Fitting a helical minibinder to MraZ

How can a small protein grip a surface that is both oily and charged? This site on MraZ, a transcriptional regulator from Phycisphaerales, mixes leucine and aromatic side chains with many arginines and several acids. A binder must cover the nonpolar parts without stranding charges away from water or a partner.

The target sequence is MLFTGQTDLTIDAKQRLAVPARYRQQLEASGQAAVWVCVPWPGRLLRLFPEATFERLGAAGDETLTPASDVAHMEATLFGLAERIEADSAGRLTLPRRHLELAGLSTQVVVVGVRNRLEVRDRGAWNATMPERFADLPALAERFESRRQGGQA

The starting binder, with 84 residues, is SLEERLQELREKKDVTFDQYPEMIMDYNDFYHVAKYELLKEGNLEKYKEVKKEYKETMKFMFASLDDFVANMNRKEQALEEAIQ

The predicted pose of the binder on its target:
Amino acid sequence: MLFTGQTDLTIDAKQRLAVPARYRQQLEASGQAAVWVCVPWPGRLLRLFPEATFERLGAAGDETLTPASDVAHMEATLFGLAERIEADSAGRLTLPRRHLELAGLSTQVVVVGVRNRLEVRDRGAWNATMPERFADLPALAERFESRRQGGQA
Amino acid sequence: SLEERLQELREKKDVTFDQYPEMIMDYNDFYHVAKYELLKEGNLEKYKEVKKEYKETMKFMFASLDDFVANMNRKEQALEEAIQ
């Protein structure tokens, strides 16, 4: 299941986020329940995983993580914050207040499809930082690809 | 069996090369958001600290990947030789 694109949304006064219909339809078409796992993440965002995706990622915890120990310790802490959220009949997720506080999110958000998950991000920060993040991609991709190929040499 | 251990090692390498770019991009993403927030607040001193830390951490992350690759290649070679 591949999530792409972005959608400007507003979190309502009851902390509800309307999951875009296209993503809800993708879950339904895959035979999955309308259940998401919400994880607060550094950088002013929440990650929303389909339930089956989160279970698969959590089960792959041993030697599959890299030895970058400080980053790995951050991920382990964040999995402890994970909460399972069932969408209501209108496709809305009631986001935990503590997640919104930890992520520093206001009501003005953007939902971004990121391959196997959705990310709920601050809309202002997303729009303002995108050009520089995009500009970094070629150099980072080259550094990583050279190591992948060199490891095979 | 030795063949099973070799297969497990190769799968671990593949998973690491799938996951490590995401970790690097997550940190890059975090840095850009932190930079945006600090510059918006006019907090240039903290921005300089965060920028330095970002550069040092990125260097460390790539060095750690180099070490992982070297170790995995040694283990893979040893298993391949033992199987022959």

All structures and binding outcomes here are computer predictions, not measurements. Each variant is compared with the reference, the best design so far, which is initially the starting binder. Substitutions always belong to the binder.

V33, on the binder's first helix, rests against the target's loop residues G43 and R44. Does V33N hurt binding? No, predicted binding is essentially unchanged, and the reference stays. Asparagine loses R44 but hydrogen bonds to the G43 backbone and to the target's R133, so polar contacts may make up for lost nonpolar ones.

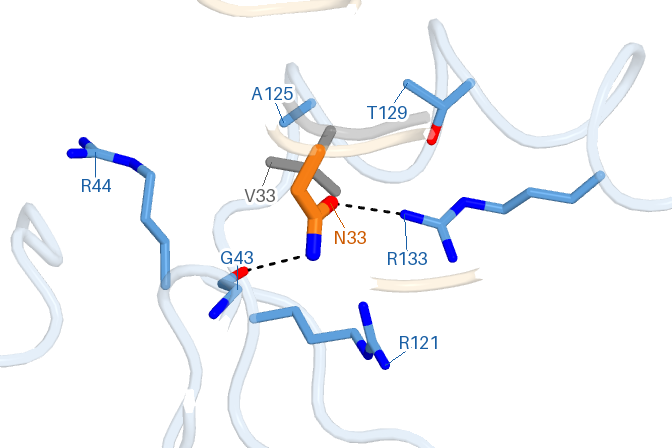
V33N near target G43, R44 and R133, with the old side chain gray, the new one orange and target residues blue. Only one of the repeated predictions is pictured each time, with dashes for its possible hydrogen bonds; some don't hold up in repeat predictions, and the text doesn't count them.

What impact does V33A have, at the same contact with the target's G43 and R44? Predicted binding strength decreases, so valine stays. Alanine reaches only G43. It probably gives up packing without the hydrogen bonds that asparagine offers in exchange.

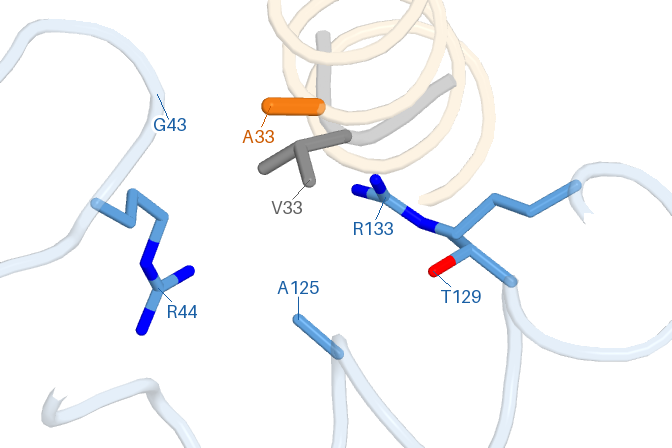
V33A with target G43, R44 and R133.

Binder D29, on the first helix, forms salt bridges with the target's R121 and R133 but lies near the like-charged E119. Suppose D29Q were introduced: what would happen? Probably little change in modelled binding, and it is not adopted. Glutamine hydrogen bonds to R121 and lies against target W126 and R133. These contacts, with relief from repulsion, may balance the lost salt bridges.

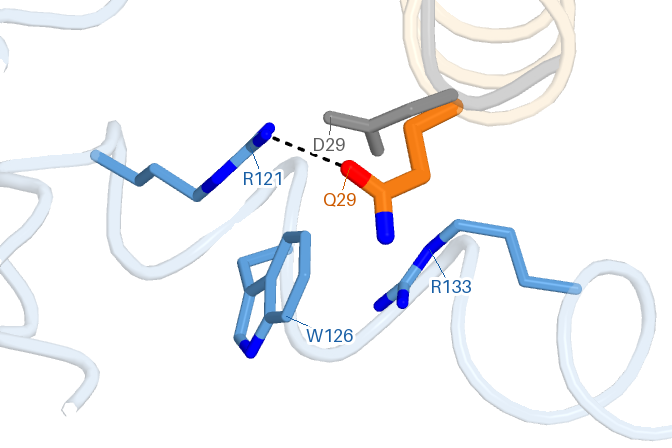
D29Q with target R121, W126 and R133.

Farther along that helix, binder K35 pairs with the target's E132. Does K35L raise, lower or preserve binding? It lowers predicted binding sharply and is dropped. The model cannot place this variant reliably, so its contacts are unknown. Leucine has no charge to offer E132, which is a plausible cause.

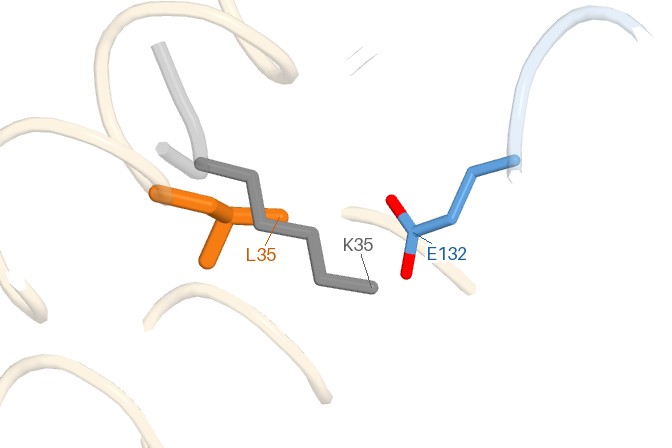
K35L with target E132.

L65, on the binder's second helix, touches the target's F144 and R147. Is there any binding penalty from L65F? None; the prediction is a bonus, and this variant becomes the reference. The ring lies against R147, while binder I24, M25 and F62 gain contact with F144. Binder F17 loses F144, M23 loses target T66, and V69 loses target G151. The benefit may come from repacking around F144, which the new ring itself does not touch.

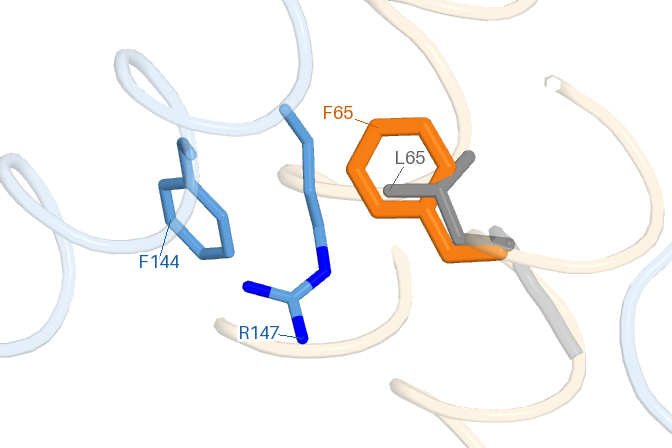
L65F with target F144 and R147.

Binder M25, on the first helix, now sits against the target's L140 and F144. Does M25F strengthen the hold? No, predicted binding gets much weaker, so methionine stays. Phenylalanine keeps both partners and adds target L137, and binder N73 gains a hydrogen bond to the target's G151 backbone. These contacts do not explain the loss, though a rigid ring might fit poorly where a flexible chain can adapt.

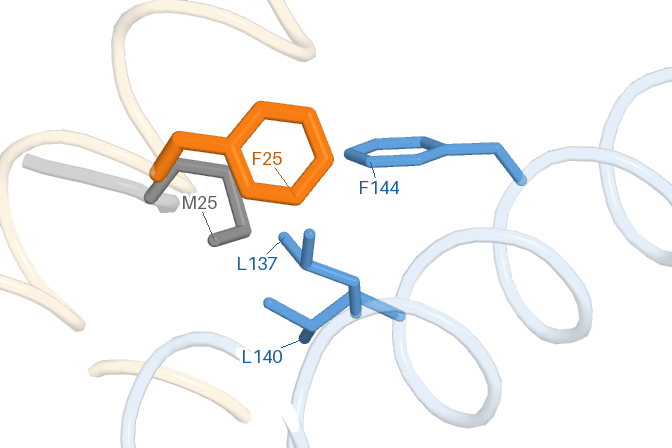
M25F with target L137, L140 and F144.

Binder K35 still makes its salt bridge with the target's E132. Does K35Y hurt binding? Yes, it is predicted to hurt badly, and lysine is retained. No dependable binding arrangement emerges. Tyrosine can hydrogen bond but, like leucine, lacks a positive charge, so both results suggest that the charge pairing matters.

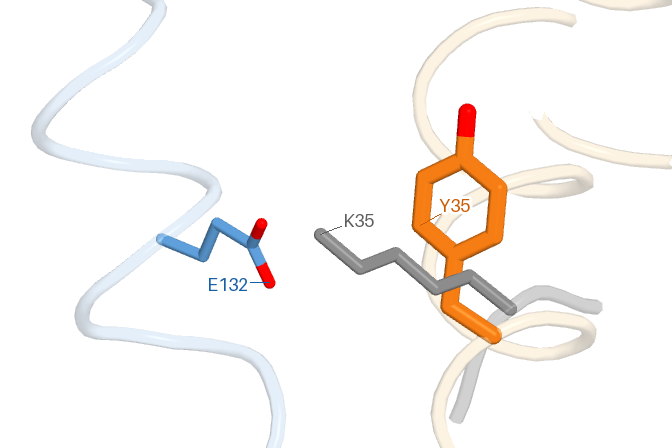
K35Y with target E132.

I24, on the binder's first helix, leans on the target's F144. What is the impact of I24V? Modelled binding strength decreases, and the reference is unchanged. Valine still touches F144, but with one carbon fewer it probably covers the ring less well.

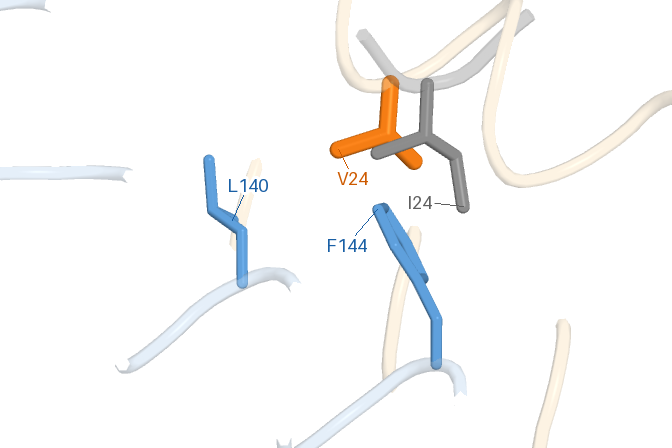
I24V with target L140 and F144.

Earlier in that helix, binder F17 lies along the target's R148 and hydrogen bonds to it through the backbone. What would happen with F17D? Binding would be expected to weaken, so it is set aside. Aspartate makes no lasting contact with the target. Although its charge complements arginine, it seems too short and polar to replace the ring's surface.

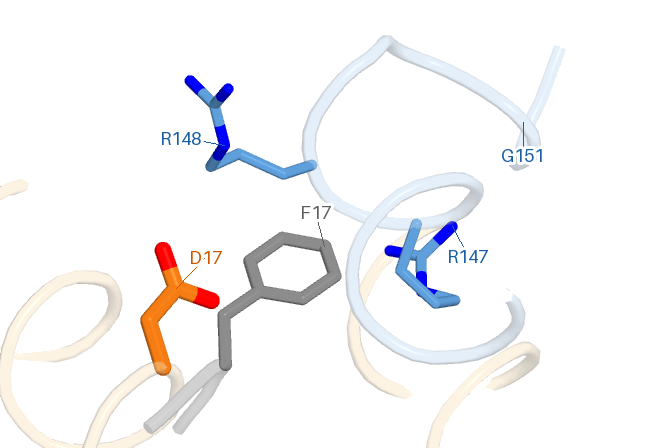
F17D with target R147, R148 and G151.

Binder M23, also on the first helix, touches the target's V71. Does M23F raise, lower or preserve binding? It lowers it in the prediction, and methionine remains. The ring touches the same valine and finds no new partner, so the contacts leave the decline unexplained.

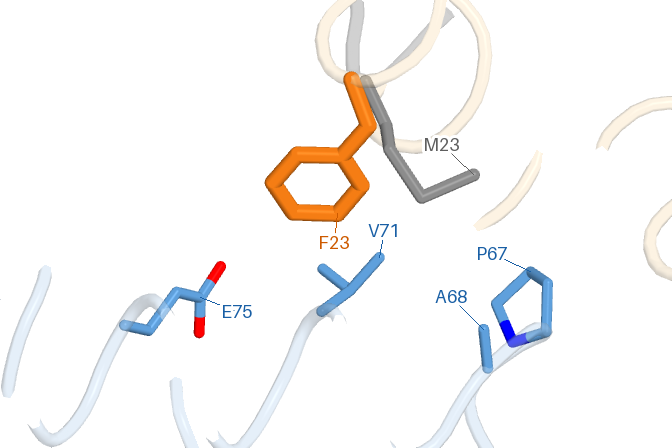
M23F with target P67, A68, V71 and E75.

Return to binder F17 and its contact with the target's R148. Is there any penalty from F17R? None is predicted, and no bonus either, so phenylalanine stays. Arginine lies against R148 and hydrogen bonds to its backbone, although binder E22 loses its salt bridge with target R117, and N28 its contact with target L140. Compared with aspartate, this suggests that reach and a flat surface matter more here than charge.

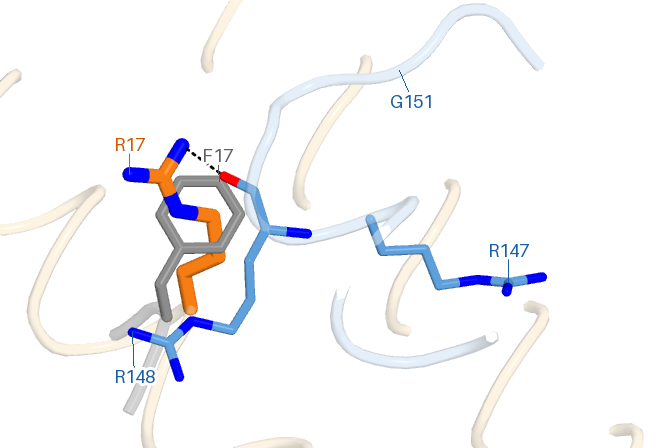
F17R with target R147, R148 and G151.

K12, on the binder's first helix, only grazes the target's E63 in the reference. Does K12M strengthen the hold? No, predicted binding stays roughly where it was, and the substitution is not kept. Methionine is just as peripheral, while binder N73 gains a hydrogen bond to the target's G151 backbone. So marginal a lysine probably has little to lose.

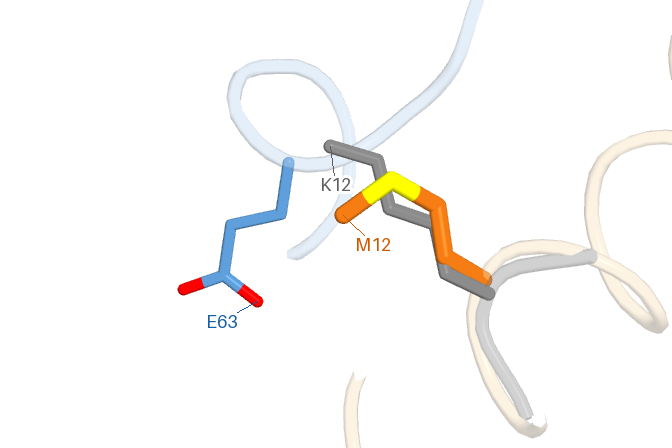
K12M with target E63.

D66, on the binder's second helix, lies against the target's R147 and forms a salt bridge with it. Does D66P hurt binding? Yes, severely according to the model, and aspartate stays. The variant's position on the target is uncertain. Proline removes both the charge and a backbone hydrogen bond donor that helices need, so either a lost pairing or a distorted helix could be responsible.

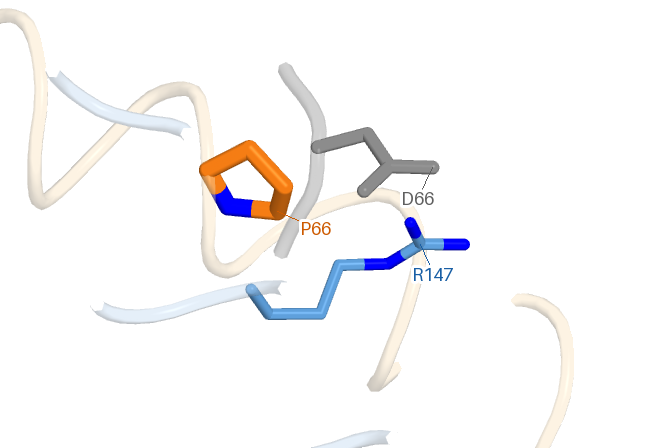
D66P with target R147.

Binder I24 provides nonpolar contact with the target's F144. What impact does I24K have? Predicted binding strength falls steeply, so isoleucine is retained. The model settles on no trustworthy complex. A charge is probably costly in this oily patch, and together with valine the result points to a need for enough hydrophobic bulk.

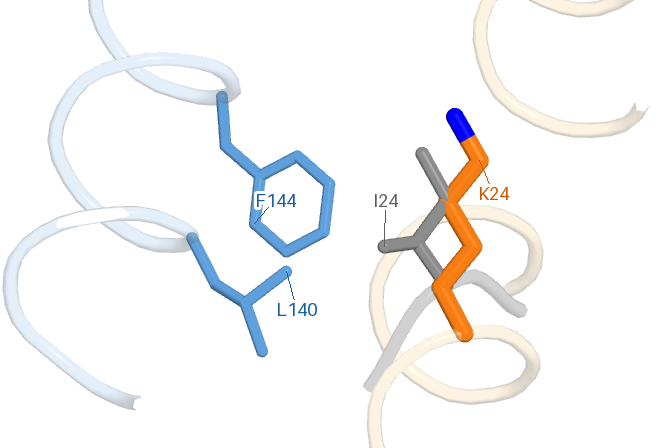
I24K with target L140 and F144.

P21, within the binder's first helix, also touches the target's F144. Suppose P21V were introduced: what would happen? Modelled binding would improve, and this variant becomes the reference, carrying L65F + P21V. Valine keeps the F144 contact, and binder F65 now reaches that ring too. Replacing proline may ease the helix and let the nonpolar cluster close more snugly.

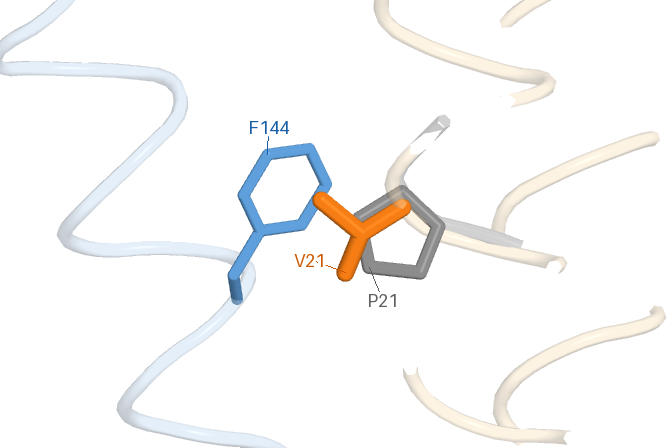
P21V with target F144.

Binder E37, late in the first helix, rests against the target's R44 and makes a salt bridge with it. Does E37D raise, lower or preserve binding? It preserves predicted binding, and the reference stands. The shorter acid loses the packing but keeps the salt bridge, which appears to be the more useful part.

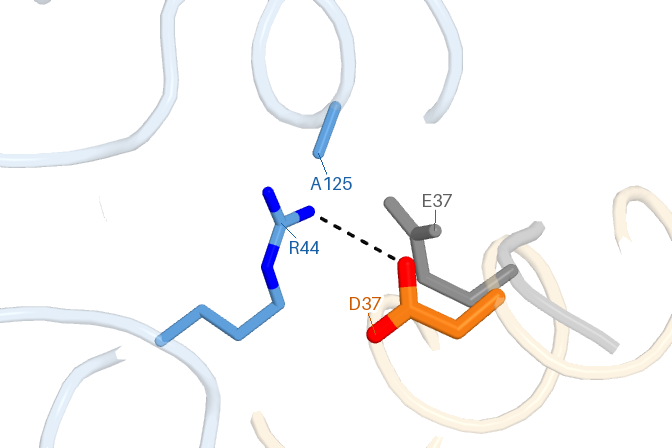
E37D with target R44 and A125.

Binder D29 still forms salt bridges with the target's R121 and R133. Is there any penalty from D29H? None; predicted binding gains, and D29H joins the reference. Histidine gives up both bridges and lies against target W126 and R133. Meanwhile binder V33 loses target R44, and binder D26 comes near the like-charged target E119. Glutamine reached W126 and R133 without a gain, albeit in an earlier design, so the advantage may lie in how a flat ring meets them.

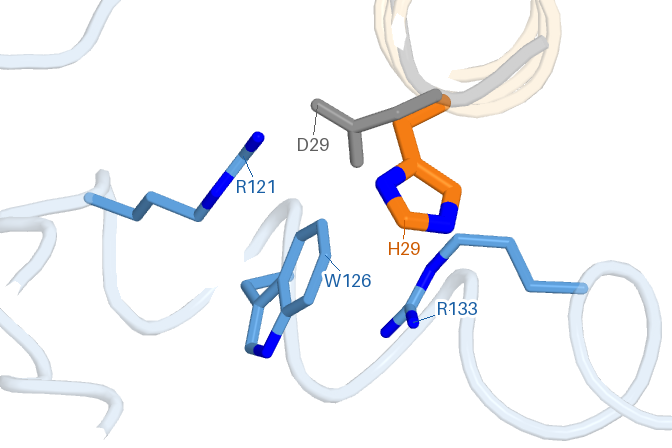
D29H with target R121, W126 and R133.

In this reference, binder E37 pairs with the target's R44 but also sits near the target's acidic D122. Does E37D strengthen the hold in this setting? No, computed binding stays about level, so glutamate remains. Aspartate keeps both packing and salt bridge with R44 and avoids D122, suggesting that the repulsion costs little.

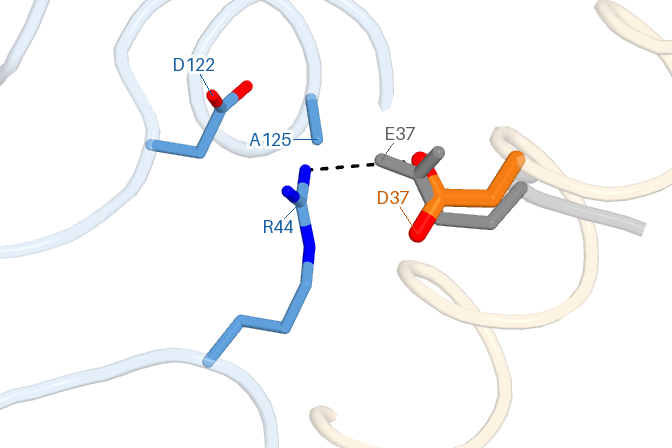
E37D with target R44, D122 and A125.

Y36, on the binder's first helix, covers the target's A125, A128 and T129. Does Y36R hurt binding? Yes, the predicted loss is large, and tyrosine stays. The model gives no reliable placement from which to read contacts. These small target side chains probably offer a shelf that suits a broad ring better than a flexible, charged chain.

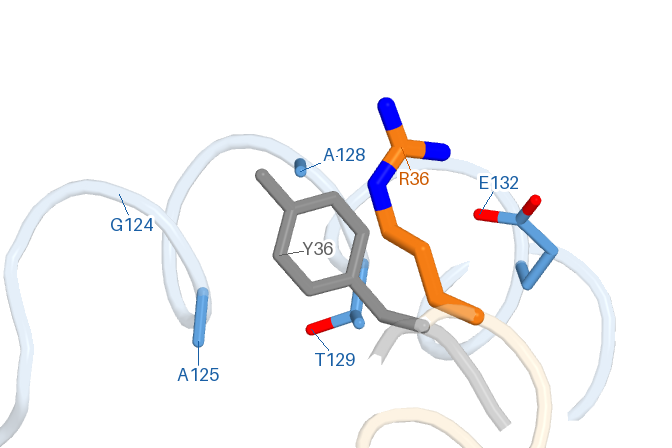
Y36R with target G124, A125, A128, T129 and E132.

The best design overall carries L65F + P21V + D29H. It is predicted to bind far better than the starting binder, with a confidently modelled interface.

Its sequence is SLEERLQELREKKDVTFDQYVEMIMDYNHFYHVAKYELLKEGNLEKYKEVKKEYKETMKFMFASFDDFVANMNRKEQALEEAIQ

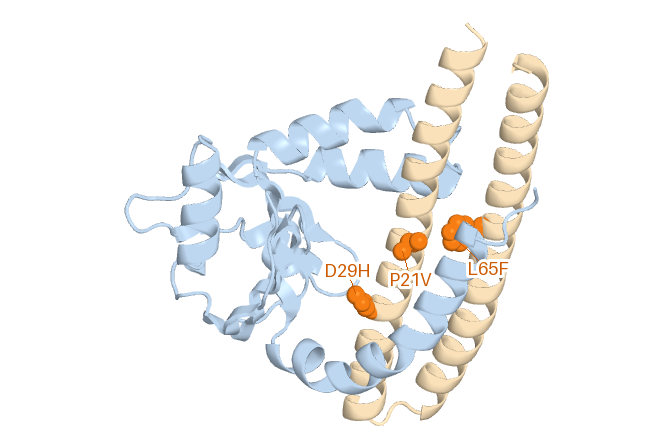
The final complex, with the target pale blue, the binder pale orange and side chains that differ from the start as orange spheres.

So what does this target want? The predictions favor a well-fitted nonpolar cluster around its L140, F144 and R147, supplied by binder V21, I24, M25, F62 and F65. Fit appears to count for more than size: a ring helps at binder position 65 but not at 23 or 25, and 24 does best with isoleucine, neither shortened nor charged.

They also favor broad side chains elsewhere: histidine at binder position 29 against the target's W126 and R133, tyrosine at 36 over its A125, A128 and T129, and phenylalanine or arginine at 17 beside its R148. Position 33 accepts valine or asparagine, and 12 tolerates losing its charge.

Among charges, the predictions favor keeping binder K35 opposite target E132 and binder D66 opposite target R147, though the latter was tested only with proline. Either acid serves at binder position 37 opposite target R44. Binder D18, E22 and D26 pair with target R148, R117 and R47, and binder N28 and H32 hydrogen bond to target D136, but these were never varied. The changes to avoid are removing the charge at 35, adding one at 24 or 36, shrinking 17 or 33, and placing proline at helical position 66.